User: An aromatic tryptophan sits amid this site on maltose O-acetyltransferase from Pseudoxanthobacter soli. I have a 92-residue minibinder designed against it.

Target: MNRFRQISRRVLSDIFILPFIAGRRLWQAAAMQRHRRKAQIGHSSKILFDGWIENPEGSPDRVVIGNNTIIRGNIFVFPHGGRISIGDWCFVGQNSYIWSSSNIEIGNRCLISHDVNIHDTNGHSINANIRHEQYKEIVYRGHPHDAPDIVASPIKIEDDAWIGFGATLLKGVHIGRGAIVASRSVVTEDVEAWTIVAGNPARLVRRIDPVDPAG

Starting binder: MPRRFTDAELDELVALFENPAFRRSPRLQDRAARIIARVDPAAAGSGPEDREHYAAEYRFLAALNRRAKSREEKRELIRLMFGGGEDVEFDE

Backbone model:
């Protein structure tokens, strides 16, 4: 009696769990193959189910992700330009957006938390008439291949940086090595290496001694 | 009104991050996550990827807290990185 019930539970568990586990592995492998058509992705890196890559221009060298990096966020290269590189041992949290029409370079061992926005462009013209015409073009034709009067400036995030949740990095900022952007901060200017900034606009809170980022 | 850490929660987080076993203990990391999730519900996570994400953040913060010179500085780092930052004050 007990042996039969034990065998039955094991068999039923194997019947329902093994196909489910195999199905998830097949879905993950297929998803990664689709991502690798849109990006260069190093070994042991993962784009999880809540992350995506959009590269309408299509060249995979526009999005380069290193080794051992986990992406739960959203990566977008605008059709009119853009390039995103993310180094090794990085994490990009859920609901984060990394959107490029110029160049976004993220180094190694960077921690990008959830709900972070990294945009190297202001997205729309400050001229209301041009902005309205760009809106109509997007609605009827999709994102334009030309983006007149839209300003973009490269973003660089050096190794060992930590971007706290809900933070926003504006175009053209340089985040120095080991710098920390506090949660919900808006970074409008360069951040010095091994400092902590906070607020909107973000300002120096504290200088920190370098730590072992591998630790 | 925004959620804020209580003094007791901050003190417990400081103690967890100072614990030498924290870096390698899922139990201690889960305890920190539960406290943080009261202020930041997104930290509650529902899967192993969420735990891996917040474990990395907690280990990074733990390393920084070893460099902080005072208990109040450690508490400030926790506020800055995990929520309750509406009362952020800048050092002069």
């Amino acid at each position: 009696m007990n042996r039969f019930r034990q065998i039955s539970r094991r068999v039923l568990s194997d019947i329902f769990i093994l196909p489910f586990i195999a199905g998830r592995r097949l879905w993950q492998a297929a998803a990664m193959q689709r991502h690798r058509r849109k990006a260069q992705i190093g070994h042991s890196s993962k784009i999880l189910f809540d992350g995506w890559i959009e590269n309408p221009e299509g060249s995979p060298d526009r999005v380069v992700i290193g080794n051992n990096t986990i992406i739960r966020g959203n990566i977008f290269v605008f059709p009119h330009g853009g390039r995103i590189s993310i180094g090794d041992w990085c994490f990009v949290g859920q609901n984060s957006y990394i959107w490029s029409s110029s160049n976004i370079e993220i180094g190694n061992r960077c921690l990008i938390s959830h709900d972070v926005n990294i945009h190297d462009t202001n997205g729309h013209s400050i001229n209301a008439n041009i902005r309205h015409e760009q809106y109509k073009e997007i609605v009827y034709r999709g994102h334009p291949h030309d983006a007149p009067d839209i300003v973009a400036s490269p973003i660089k995030i050096e190794d060992d940086a930590w971007i706290g949740f809900g933070a926003t990095l504006l175009k053209g900022v340089h985040i120095g090595r080991g710098a920390i952007v506090a949660s919900r901060s808006v970074v409008t200017e360069d951040v010095e290496a091994w400092t902590i900034v906070a607020g909107n606009p973000a300002r120096l809170v504290r200088r920190i001694d370098p730590v072992d980022p591998a630790g | 009104m925004p959620r804020r850490f209580t003094d007791a929660e901050l003190d417990e987080l400081v103690a967890l991050f100072e614990n030498p076993a924290f870096r390698r203990s899922p139990r201690l990391q889960d305890r920190a996550a539960r406290i943080i999730a009261r202020v930041d519900p997104a930290a509650a996570g529902s899967g192993p990827e969420d735990r891996e994400h917040y474990a990395a953040e907690y280990r990074f913060l733990a390393a920084l807290n070893r460099r902080a010179k005072s208990r109040e500085e450690k508490r400030e780092l926790i506020r800055l990185m995990f929520g309750g930052g509406e009362d952020v004050e800048f050092d002069e």

How do they meet?

Reply: That tryptophan is the target's Trp162, contacted by the binder's third and fourth helices. The structures, and every verdict on whether binding rises, falls or holds, are computed rather than measured. Each round is compared with the parent, the best design so far.

User: With glutamine in place of Glu49 and methionine in place of Glu57, would the binder lose grip?

Reply: No, its predicted grip stays about the same, so the parent stands. In helix 3, residue 49 shifts from target Leu48 to Ile70. Residue 57 trades its hydrogen bond to target Ser113 and contact with Trp162 for packing against Leu111 and Ser113, perhaps an even exchange.

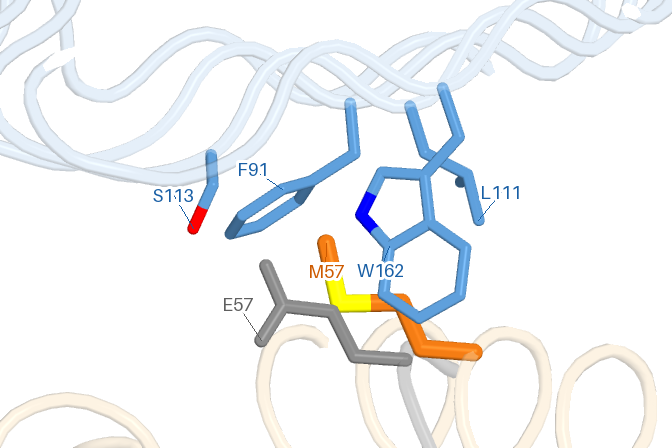
Methionine (orange) in place of Glu57 (gray), with target Leu111, Ser113 and Trp162 (blue). In every panel, a dashed line is a polar contact in that particular model; a bond that most other predictions lack is treated as absent in the text.

User: With aspartate in place of Ala56 and phenylalanine in place of Leu80, is the complex more or less stable?

Reply: Less stable, by prediction, with no reliable placement of the binder. In the parent, Ala56 grazes target Leu111, while Leu80 in helix 4 rests on Ala182 and hydrogen-bonds through its backbone to Ser183. Charge beside a leucine or excess bulk could be responsible.

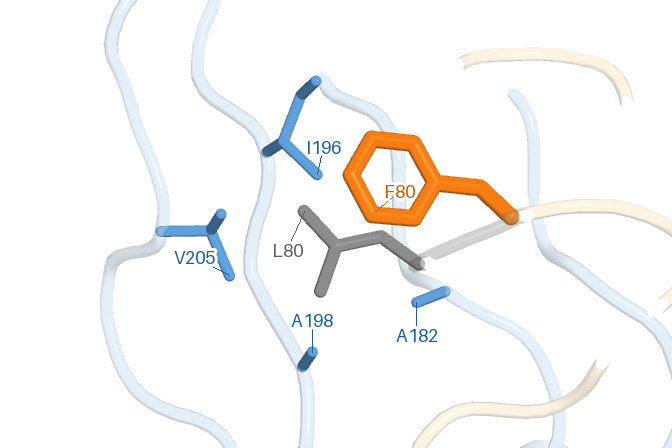
Phenylalanine in place of Leu80, near target Ala182 and Ile196.

User: Is glutamate in place of Leu64 better, worse or a tie?

Reply: A predicted tie. The helix 3 leucine only brushes target Trp162, Ile180 and Ile208, and glutamate lies against the first two. Elsewhere one salt bridge forms and another breaks, so the changes may cancel.

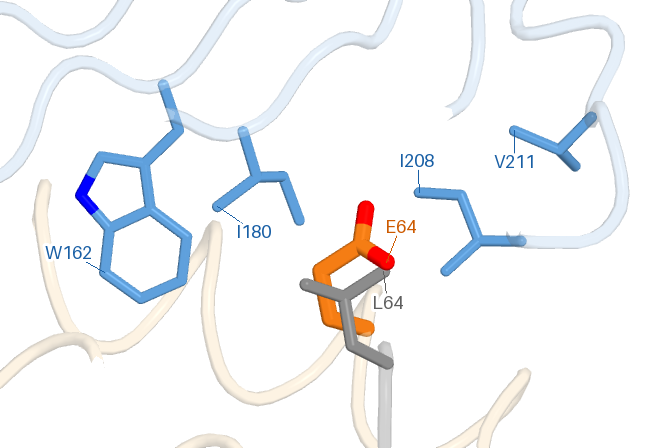
Glutamate in place of Leu64, near target Trp162 and Ile180.

User: Would asparagine in place of Leu61 and valine in place of Phe82 loosen the grip?

Reply: Yes, the grip is expected to loosen, and no trustworthy bound arrangement emerges. Both original side chains lie against target Trp162, so stripping hydrophobic cover from its ring is a plausible cause.

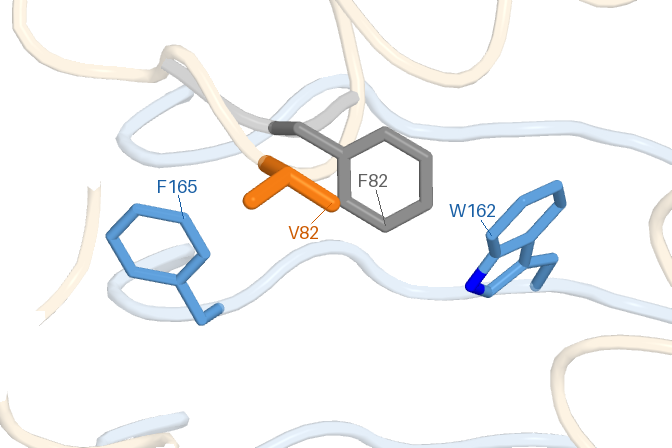
Valine in place of Phe82, near target Trp162 and Phe165.

User: How does glutamine in place of Arg67 affect stability?

Reply: The modelled complex is far more stable, and this becomes the parent. The helix 3 arginine leans on target Val211, whereas glutamine fits against Asp209 and hydrogen-bonds to its backbone. The shorter, neutral amide seems well matched to this loop. Binder Gly84 also gains a backbone hydrogen bond to target Ser183.

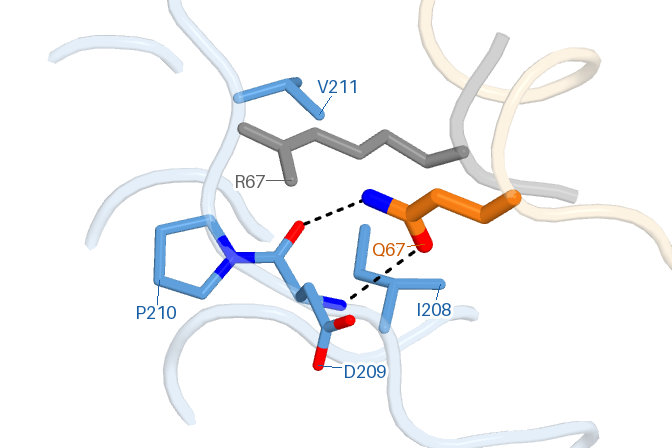
Glutamine in place of Arg67, near target Asp209 and Val211.

User: How would you tag serine in place of Gly45?

Reply: As a predicted tie. Neither residue makes lasting contact with the target from this loop, though binder Glu57 loses a hydrogen bond to Trp162.

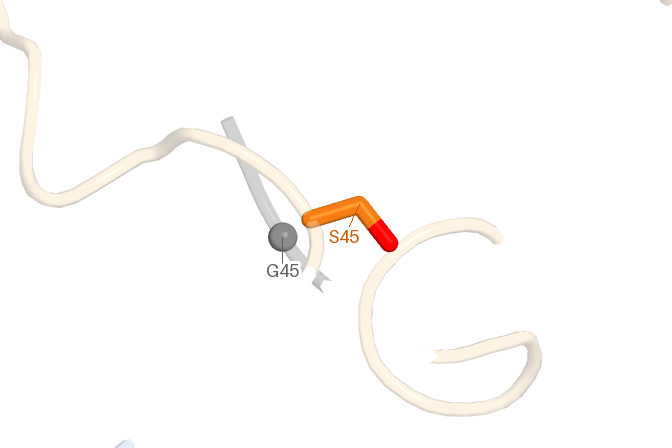
Serine in place of Gly45, with no target residue close enough to draw.

User: Does the binder lose grip with valine in place of Gln67?

Reply: Yes, its predicted grip loosens greatly. Valine's side chain cannot hydrogen-bond to target Asp209 and touches Val211 instead. The binder shifts, and its Glu49 loses a salt bridge to target Lys46, suggesting that glutamine helps position the whole helix.

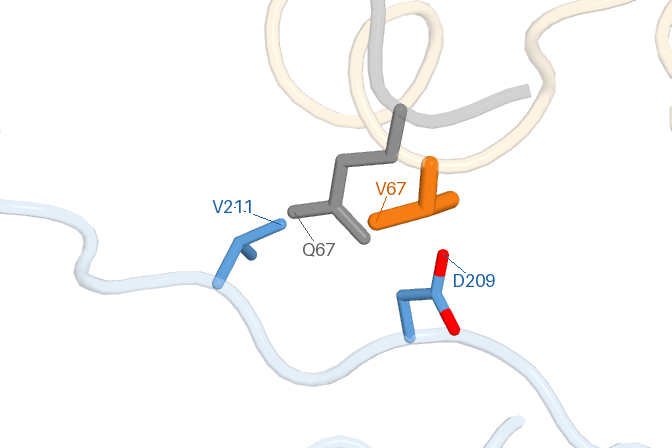
Valine in place of Gln67, near target Asp209 and Val211, with the old binder overlaid on the new pose.

User: Is the complex more or less stable with arginine in place of Phe90?

Reply: About equally stable in the prediction. The helix 5 phenylalanine rests on target Gly199 and arginine finds no regular partner, so that contact appears dispensable.

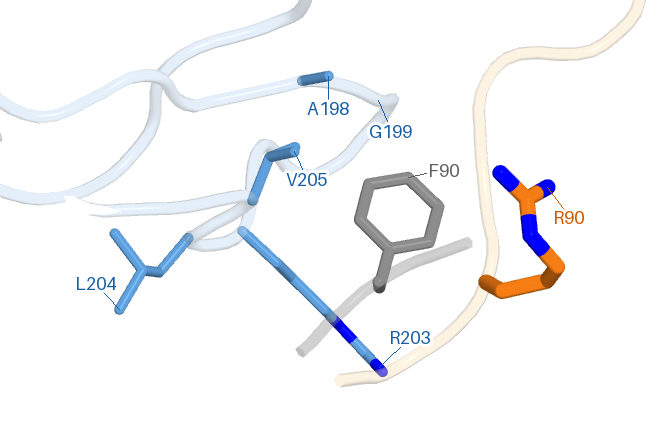
Arginine in place of Phe90, near target Gly199.

User: Better, worse or tie for leucine in place of Glu57 with phenylalanine in place of Met81?

Reply: Far worse, as computed. Leucine packs against target Leu111 and Trp162 but gives up glutamate's hydrogen bonds to Ser113 and Trp162. In helix 4, phenylalanine keeps methionine's contacts with target Trp162 and Ile180 but loses Val181 and Ala182. A rigid ring may fit poorly here, though either substitution could be responsible.

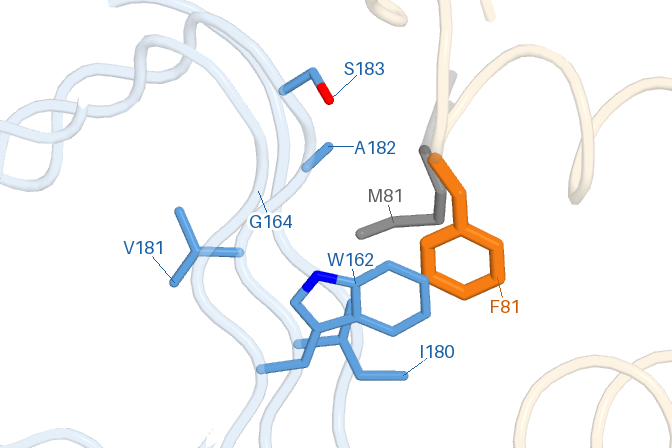
Phenylalanine in place of Met81, near target Trp162, Ile180 and Ala182.

User: Would alanine in place of Leu61 and leucine in place of Asp91 cost any grip?

Reply: No, the predicted grip tightens, and both enter the parent. Alanine still touches target Trp162. In helix 5, aspartate has no steady partner, while leucine lies against target Val205 and Arg206. That added hydrophobic contact may help, but the pair shares the credit.

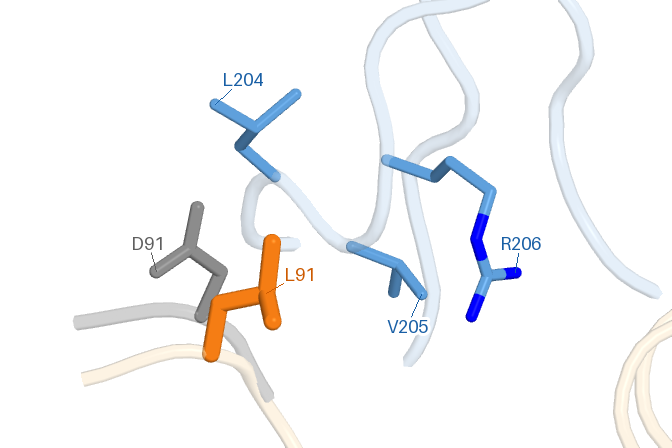
Leucine in place of Asp91, near target Val205 and Arg206.

User: What happens to stability with valine in place of Ala42 and tryptophan in place of Gln67?

Reply: It is predicted to fall. Loop residue 42 moves from target His114 to Phe165. Tryptophan spreads across a patch including target Trp162, Ile180 and Ile208, but the Asp209 hydrogen bond disappears and the binder shifts. Broader contact apparently fails to compensate.

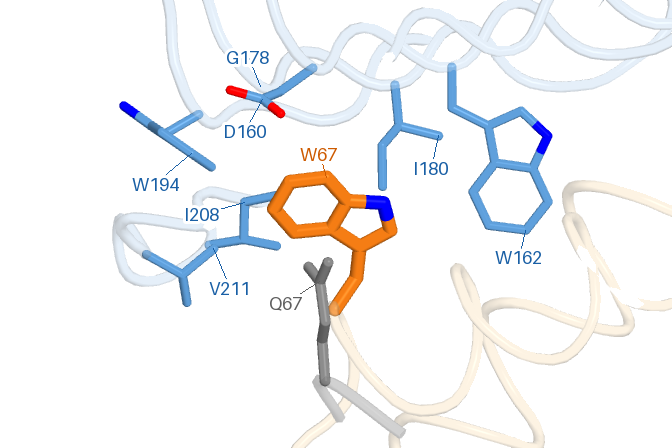
Tryptophan in place of Gln67, near target Trp162, Ile180 and Ile208, with the old binder overlaid on the new pose.

User: What tag goes on phenylalanine in place of Glu52 with alanine in place of Met81?

Reply: Far worse, by prediction. Residue 52 in helix 3 swaps target Phe91 for Ile70. Alanine retains Trp162 but falls short of Ile180 and Ala182, and neighbouring binder Leu80 loses a hydrogen bond to target Ser183. An underfilled pocket is a likely contributor.

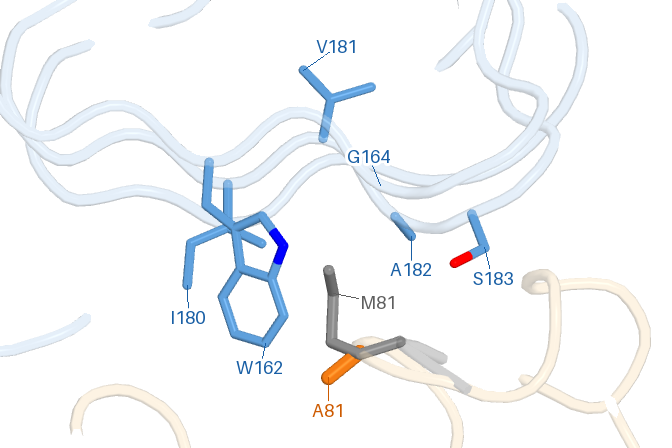
Alanine in place of Met81, near target Trp162, Ile180 and Ala182.

User: With arginine in place of both Phe60 and Glu76, does the grip slip?

Reply: No, it tightens in the model, and both are carried forward. Like phenylalanine, Arg60 in helix 3 lies against target Leu111 and Trp162. It gives up Ile180 and Val211, but reaches Pro213 and hydrogen-bonds to the backbones of Arg109 and Asp160. Residue 76 has no steady target contact before or after, so Arg60 is the likelier contributor, though not isolated.

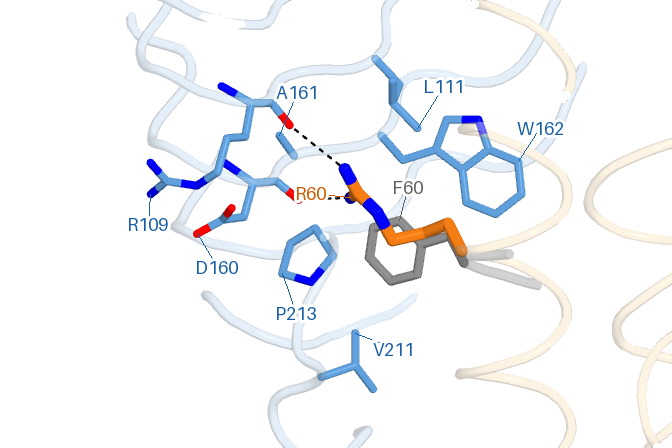
Arginine in place of Phe60, near target Arg109, Asp160 and Trp162.

User: More or less stable with serine in place of Arg60 and isoleucine in place of Leu77?

Reply: Less stable, as modelled. Serine keeps only target Trp162, losing the hydrogen bonds and remaining packing, perhaps because it is so short. Leu77 in helix 4 skims target Ile196 and Arg206, and isoleucine skims only the latter.

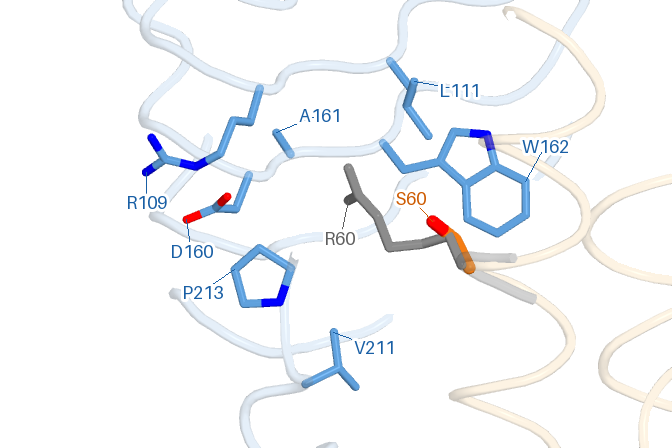
Serine in place of Arg60, near target Arg109, Asp160 and Trp162.

User: How do you tag leucine in place of Ala61 with isoleucine in place of Leu91?

Reply: A computed tie. Either residue at 61 touches target Trp162, and isoleucine keeps leucine's contact with Val205 while adding Arg206. This hints that the earlier gain owes more to a hydrophobic residue 91 than to Ala61.

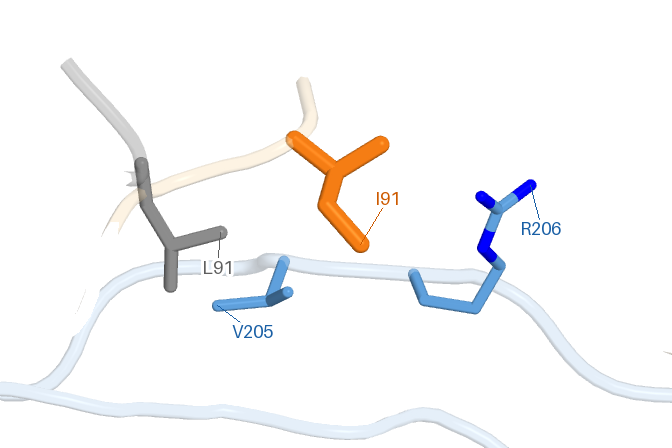
Isoleucine in place of Leu91, near target Val205 and Arg206, with the old binder overlaid on the new pose.

User: Would leucine in place of His53 and histidine in place of Met81 weaken the grip?

Reply: Yes, the expected grip is far weaker. Residue 53 in helix 3 keeps target Phe91 but exchanges Ser113 for Ile70 and Arg72. His81 touches only Trp162, abandoning Ile180 and Ala182. A polar ring probably suits this hydrophobic spot poorly, although Leu53 may contribute.

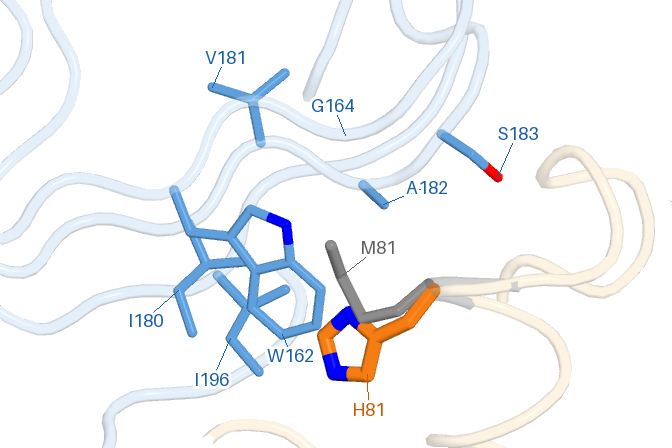
Histidine in place of Met81, near target Trp162, Ile180 and Ala182.

User: How stable is the complex with methionine in place of Gln67 and valine in place of Leu77?

Reply: Less stable than the parent, in the prediction. Methionine settles on target Val211 without the Asp209 hydrogen bond, and valine loses leucine's light touch on Ile196 and Arg206. This fits a preference for the amide at 67, without separating the two effects.

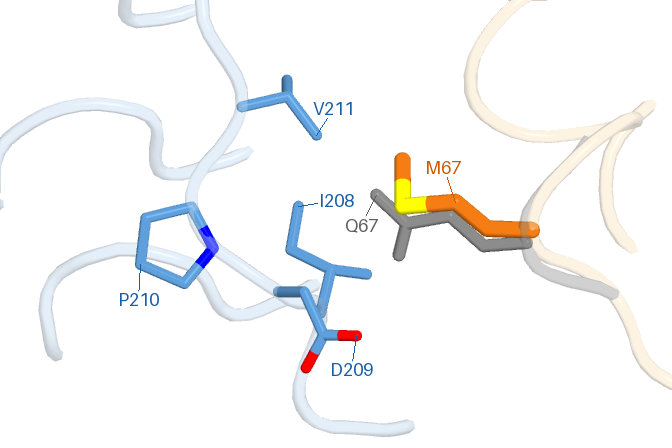
Methionine in place of Gln67, near target Asp209 and Val211.

User: Better, worse or tie for alanine in place of Glu52 with glutamate in place of Arg60?

Reply: A predicted tie, so the parent stays. Alanine loses target Phe91, and Glu60 keeps only Trp162, with neither backbone hydrogen bond. The contacts do not explain this result, which cautions against treating arginine's bonds as essential.

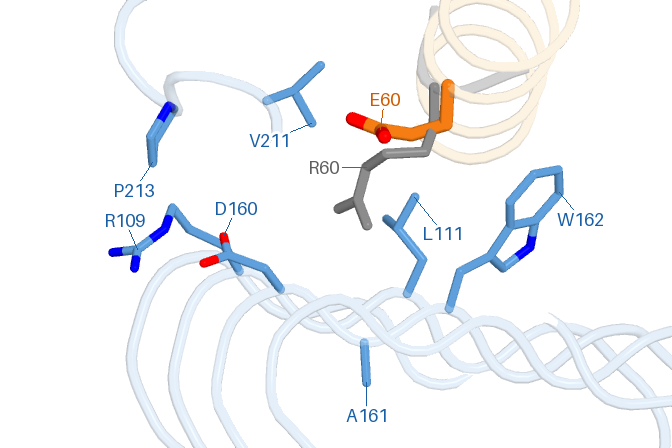
Glutamate in place of Arg60, near target Arg109, Asp160 and Trp162.

User: Which design is best overall, and what does this target want?

Reply: The best carries Arg60, Ala61, Gln67, Arg76 and Leu91. It is predicted to bind far better than the start, with a confidently modelled interface.

Final binder: MPRRFTDAELDELVALFENPAFRRSPRLQDRAARIIARVDPAAAGSGPEDREHYAAEYRRAAALNRQAKSREEKRRLIRLMFGGGEDVEFLE

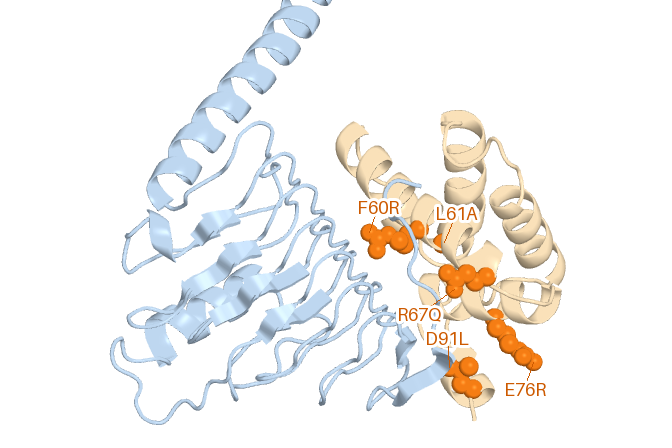
The final complex, with the target pale blue, the binder pale orange and side chains that differ from the start as orange spheres.

The predictions favor hydrophobic cover around target Trp162, bordered by hydrogen bonds to the target's backbone. The clearest preference is glutamine at binder position 67, reaching target Asp209. Flexible Met81 appears to suit the surface formed by target Trp162, Ile180 and Ala182: every replacement fares far worse, though always alongside another substitution.

They also favor leucine or isoleucine at binder position 91 against target Val205, and alanine or leucine at 61. Position 60 seems to prefer a longer side chain, with arginine in the best design but positive charge not required. Binder positions 45, 64 and 90 tolerate the substitutions tried.

They argue against hydrophobic residues at 67, and against rings or alanine at 81. On evidence from paired substitutions only, they also favor keeping the binder's Ala56, Leu77, Leu80 and Phe82.